An isoleucine on a β-strand, set among charged and aromatic side chains, is the landmark of this site on a DUF2845 domain-containing protein from an unclassified Pseudomonas. All structures and binding effects described here are inferred by computation; none has been observed.

Target: MKTRLTLLGLPLLLLAGESFASLRCEKGIASEGDRMVEVQSKCGEPVSQNVIAYSKTRTGNRSVEVEVQEWVYGPRSGGMLYFLRFEGGILKRIESKRGS

Starting binder: SIEEEVVRQLSKAQLRLLKDVLREHYPEIELRFRSGVWVYFDDDEDGIEIYIPPANSPDRENPRNPVPDPDGEKLPFREEDARRLIEAIEEAL

In silico complex, binder last:
Amino acid sequence: MKTRLTLLGLPLLLLAGESFASLRCEKGIASEGDRMVEVQSKCGEPVSQNVIAYSKTRTGNRSVEVEVQEWVYGPRSGGMLYFLRFEGGILKRIESKRGS
Amino acid sequence: SIEEEVVRQLSKAQLRLLKDVLREHYPEIELRFRSGVWVYFDDDEDGIEIYIPPANSPDRENPRNPVPDPDGEKLPFREEDARRLIEAIEEAL
Repeated sequence: MKTRLTLLGLPLLLLAGESFASLRCEKGIASEGDRMVEVQSKCGEPVSQNVIAYSKTRTGNRSVEVEVQEWVYGPRSGGMLYFLRFEGGILKRIESKRGS
Repeated sequence: SIEEEVVRQLSKAQLRLLKDVLREHYPEIELRFRSGVWVYFDDDEDGIEIYIPPANSPDRENPRNPVPDPDGEKLPFREEDARRLIEAIEEAL
């Protein structure tokens, strides 16, 4: 039986070389890969929480549909807001912006 | 313009998501926004398709299982259009 390894998604790694992958909270550091319950345990209740979209991704002949949420934390020092995107309950992106 | 219409149709949270997806060039992804807007990416065909439902479409209230209206707008995009859209999103954020 022949086994073929297909490398998928490699170009994505080049684009995400350095990112803000974590947020320091009172009870720990929220990092990309954390589940919603882990982030809530570390950081408490967000000031805003919304389902913003549903994402359907195909890999070969399979597809996966997930719920996309955005949570907002802050404002913190300097009026900083932190936007956490969850896809299928997994933290995928942390973005910050001064709120004013 | 197409860029202005997309920015008008989406919330800032949705615009942040769309910006990230446009920059990452996902191979095949369908985004169904809570506003009823769909974005479909097909990297193999270098195509982006954006559907904007009519103002009174039930898709705007029940986006999980939308039934696109043939009177809705379908907006094919090329890679250059994606760059202009990213710029417009960044200006709105």

This 93-residue minibinder lays its second helix across the target's strands, beside that isoleucine, I52. Its first strand pairs with the target backbone at Y54 and K56. Each round makes replacements in the running best binder, initially this starting design.

## Round 1: R16F/E28Q

Binder R16 forms a salt bridge with target E70 and rests on F83, while binder E28 pairs with target R58. With R16F/E28Q, binding is expected to decrease relative to the running best. F16 lies against target E95, and Q28 meets R58 through packing and a backbone hydrogen bond. Both salt bridges disappear, as does the one from binder K19 to target E95, which plausibly explains the decline.

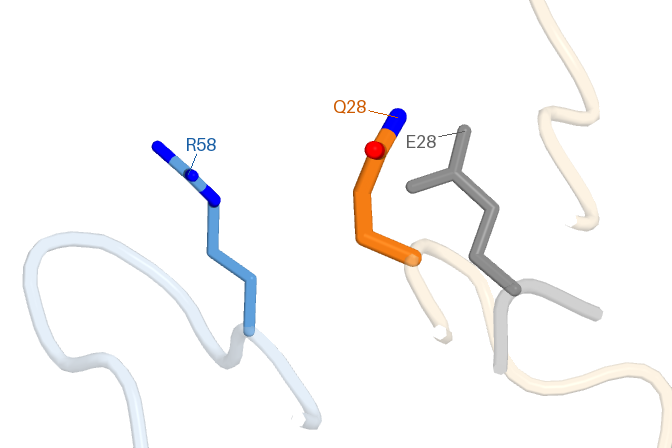
E28Q beside target R58, with the old side chain gray, the new one orange and target residues blue. Each close-up shows one of several predicted models, with close polar atoms joined by dashes; the text counts only contacts that most of the models share.

## Round 2: A13M/L93D

Binder A13 sits against target I52 and E70, and the backbone of terminal L93 hydrogen-bonds to target K97. The predicted change for A13M/L93D is a large decrease in binding. No reliable complex emerges. Methionine may crowd the helix, or aspartate may remove useful hydrophobic bulk.

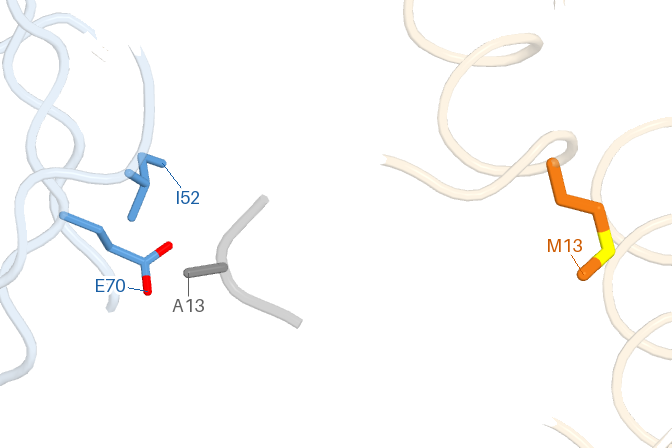
A13M overlaid on the earlier pose, near target I52 and E70.

## Round 3: E30N/L93F

Binder E30 pairs backbone to backbone with target K56, and L93 reaches target K97. Given E30N/L93F, the binder will likely bind much worse. Its placement becomes uncertain. Asparagine generally suits strands poorly, but the terminal replacement could equally be responsible.

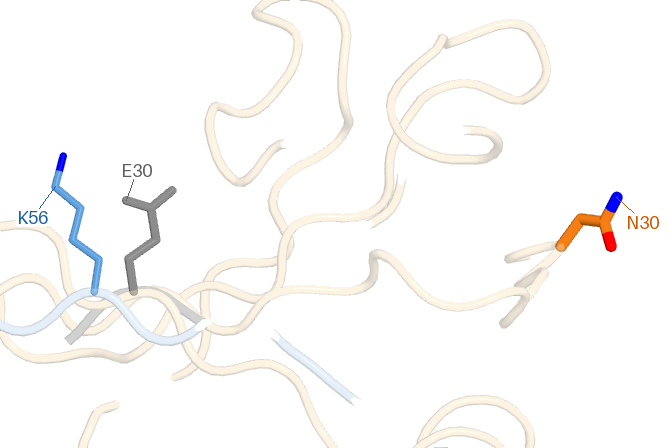
E30N overlaid on the earlier pose, near target K56.

## Round 4: I2K/E30Y

Binder I2, in the first helix, makes no lasting target contact, while E30 pairs with target K56. When I2K/E30Y is introduced, predicted binding improves. Y30 keeps the backbone pairing, packs along K56 and hydrogen-bonds to target E65, and binder R32 now leans on target Y54. Tyrosine suits strands and offers both a ring and a hydroxyl, making it the likelier contributor, although the distant K2 is not tested separately. Both replacements carry forward.

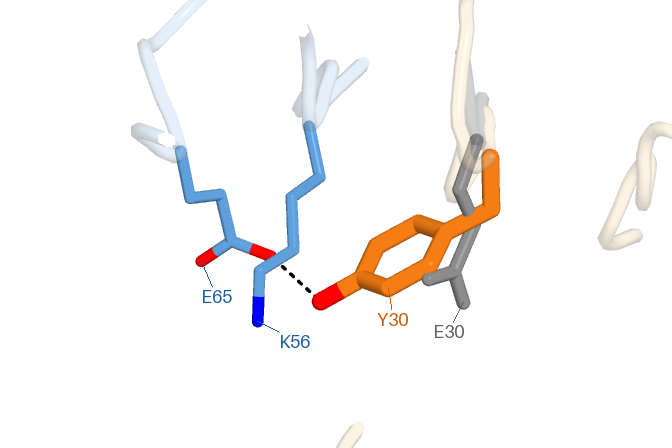
E30Y with target K56 and E65.

## Round 5: L31K/L93E

Binder L31, in the pairing strand, rests against target S55, and L93 bonds to target K97. The L31K/L93E variant is modelled to bind far less strongly than the running best. It finds no dependable pose. Trading two leucines for charges may disturb the binder's own packing.

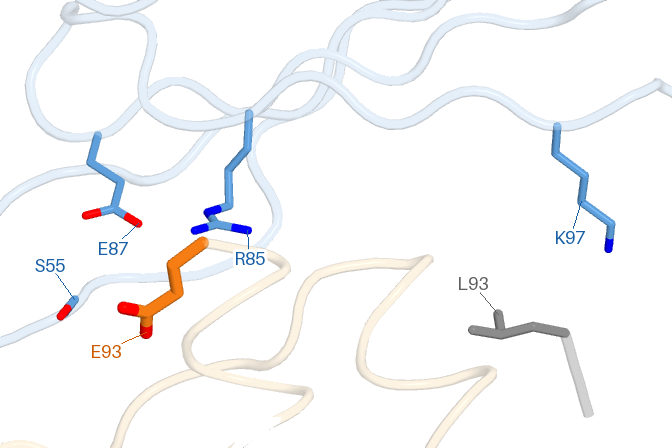
L93E overlaid on the earlier pose, with target S55, R85, E87 and K97.

## Round 6: L17A/L31Y

Binder L17 reaches from the helix to target I52, V68 and R85, while L31 touches target S55. For L17A/L31Y, predicted binding is much lower. The complex is poorly defined. Alanine probably leaves the hydrophobic patch unfilled, though tyrosine may also fit badly in the strand.

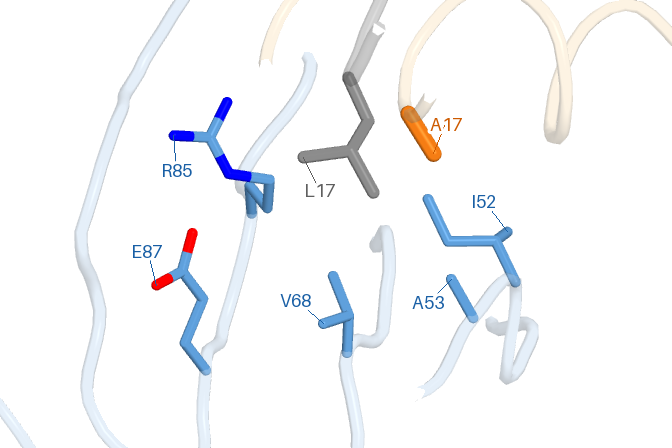
L17A overlaid on the earlier pose, with target I52, A53, V68, R85 and E87.

## Round 7: A13M/F33L

Binder A13 contacts target I52 and E70, and F33 covers target A53. Once A13M/F33L is made, binding is expected to decrease. M13 extends to target N50 as well, but L33 only grazes I52 and A53, and binder Q14 stops packing against I52. Added bulk on the helix and lost bulk on the strand could each loosen the fit.

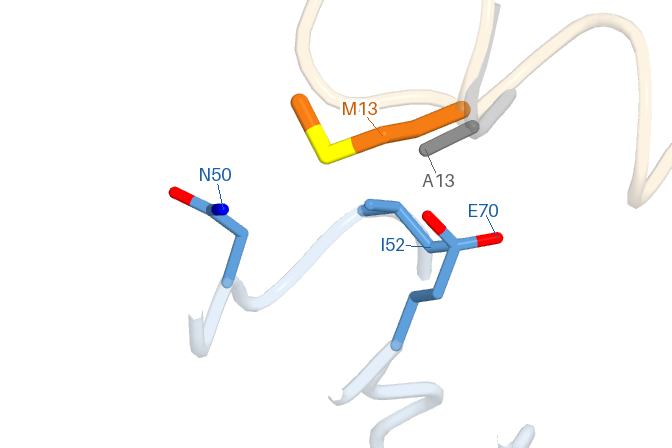
A13M with target N50, I52 and E70.

## Round 8: Q14E/E61D

Binder Q14 lies against target I52 and hydrogen-bonds to its backbone, whereas loop residue E61 has no regular target contact. The computed effect of Q14E/E61D is an increase in binding. E14 merely brushes I52, D61 makes no lasting contact, and binder A13 loses touch with target E70. These contacts do not explain the gain. Both replacements join the running best.

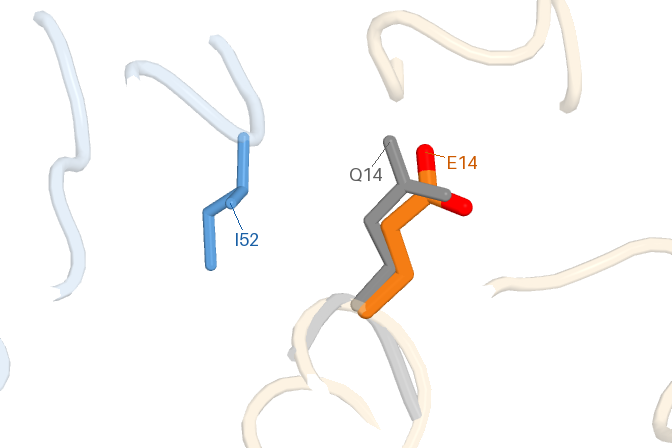
Q14E beside target I52.

## Round 9: K19R/Y26A

Binder K19 forms a salt bridge with target E95, and loop residue Y26 does not engage the target. With K19R/Y26A, the binder will likely bind about as well as before. R19 retains the bridge but approaches positively charged target R93, so it may offer no net advantage. Neither replacement is kept.

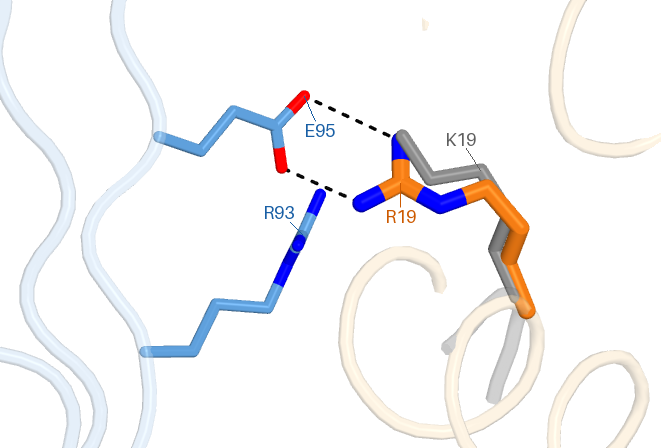
K19R with target R93 and E95.

## Round 10: K19R/R78S

Binder K19 pairs with target E95, while R78 sits in a loop without lasting target contact. When K19R/R78S is introduced, predicted binding is essentially unchanged. R19 again bridges to E95, and both it and binder R23 lie near target R93. Binder A13 regains target E70 while binder R34 loses target V51, small shifts that may cancel. The running best stands.

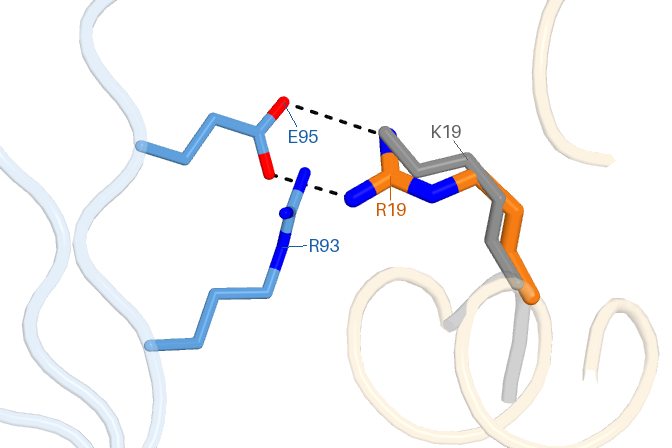
K19R beside target E95 and R93.

## Round 11: A13K/E24Y

Binder A13 rests on target I52, and E24, just beyond the helix, has no steady partner on the target. The A13K/E24Y variant is predicted to bind far less strongly. K13 contacts target N50 and I52 but forms no salt bridge with E70, and Y24 only skims target S19 and R93. A long, charged side chain probably fits poorly where alanine sat.

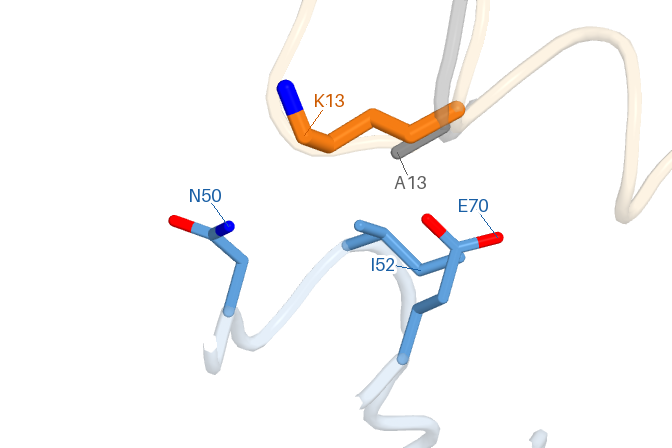
A13K with target N50, I52 and E70.

## Round 12: L17G/R34E

Binder L17 covers target I52, V68 and R85. Binder R34 lies along target V51 and I52, pairing with the I52 backbone. For L17G/R34E, computed binding is much lower. No trustworthy pose remains. Glycine removes the hydrophobic side chain and tends to destabilize helices, while glutamate shortens the side chain and reverses its charge; either could suffice.

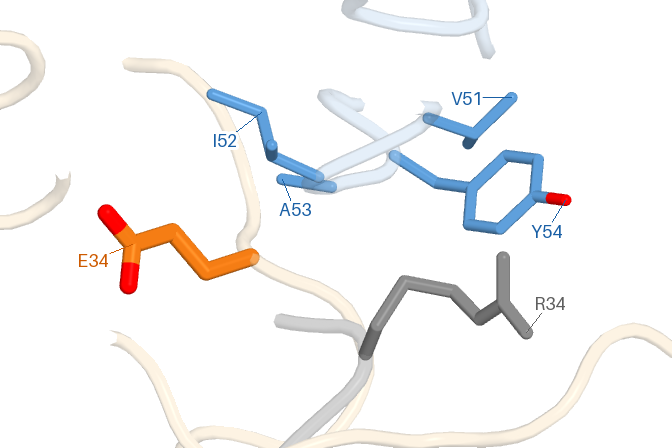
R34E overlaid on the earlier pose, with target V51, I52, A53 and Y54.

## Round 13: K19R/P53F

Binder K19 bridges to target E95, and binder loop residue P53 has no persistent target contact. With K19R/P53F, binding is expected to stay level with the running best. R19 keeps the bridge, again near target R93, and F53 finds no partner. Lysine and arginine appear interchangeable here, and the variant is set aside.

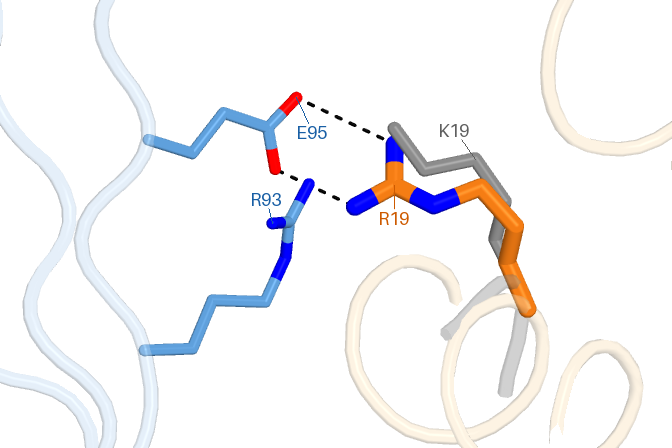
K19R near target R93 and E95.

## Round 14: P27E/P76F

Binder P27 shares a backbone hydrogen bond with target R58, while P76, in the fourth strand, does not engage the target. The prediction for P27E/P76F is no appreciable change in binding. E27 preserves the bond without adding a salt bridge, and F76 adds no contact. A backbone interaction presumably tolerates different side chains. Neither replacement is retained.

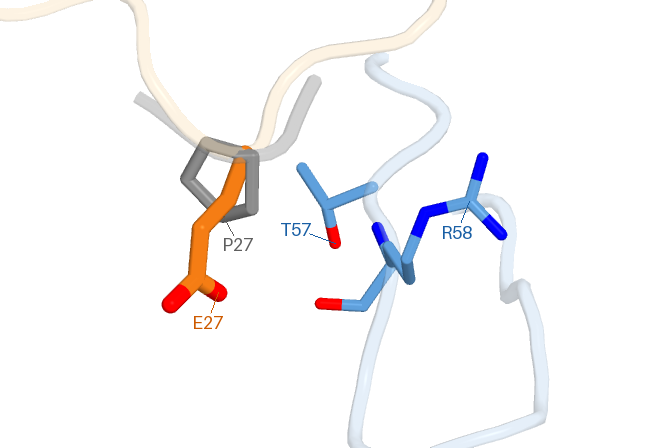
P27E with target T57 and R58.

## Round 15: A13K/E24M

Binder A13 touches target I52, and E24 makes no lasting target contact. If given A13K/E24M, the binder will likely bind much worse. K13 again reaches target N50 and I52, M24 finds no partner, and the binder shifts position. Crowding at position 13 would fit both the lysine and methionine results, although both lysine variants also lose E24.

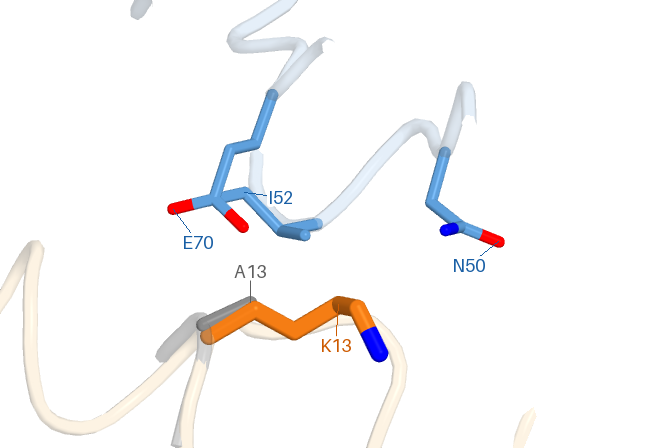
A13K beside target N50, I52 and E70.

## Round 16: E14L/R34A

Binder E14 lightly touches target I52, and R34 lies against target V51 and I52. When E14L/R34A is introduced, predicted binding is greatly weakened. The binder can no longer be placed reliably. Alanine can still make backbone bonds, so losing arginine's long packing surface is a plausible cause, though L14 may contribute.

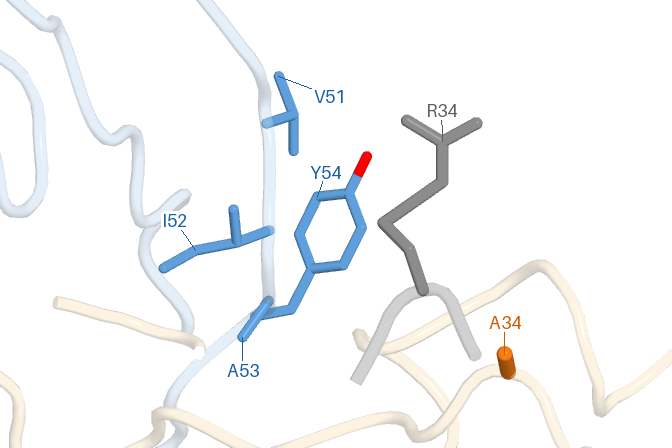
R34A overlaid on the earlier pose, with target V51, I52, A53 and Y54.

## What the target favors

The best design overall comes from round 8 and carries I2K/Q14E/E30Y/E61D. It has a confidently modelled interface and is predicted to bind far better than the start.

Final binder: SKEEEVVRQLSKAELRLLKDVLREHYPEIYLRFRSGVWVYFDDDEDGIEIYIPPANSPDRDNPRNPVPDPDGEKLPFREEDARRLIEAIEEAL

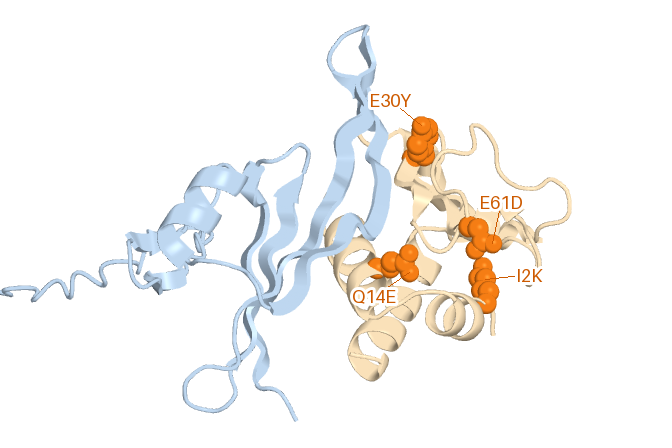
The final complex, with the target pale blue, the binder pale orange and side chains that differ from the start as orange spheres.

The predictions favor a helix seated closely over target I52, with small A13 beside hydrophobic L17, which also covers target V68 and R85. Complementary charges surround this patch: binder R16 meets target E70, lysine or arginine at 19 meets target E95, and binder D20 meets target R85 and R93. Glutamate at binder position 14 accompanies a gain that remains unexplained.

Along the paired strand, the models favor binder Y30 against target K56 and E65, L31 against target S55, R32 against target Y54 and E65, and F33 over target A53. Binder R34 continues the pairing and packs on target V51 and I52.

Because every replacement comes with a second, the warnings are provisional. The predictions argue against enlarging binder A13, shrinking L17, neutralizing R16 and E28 together, or replacing L31, R34 or terminal L93.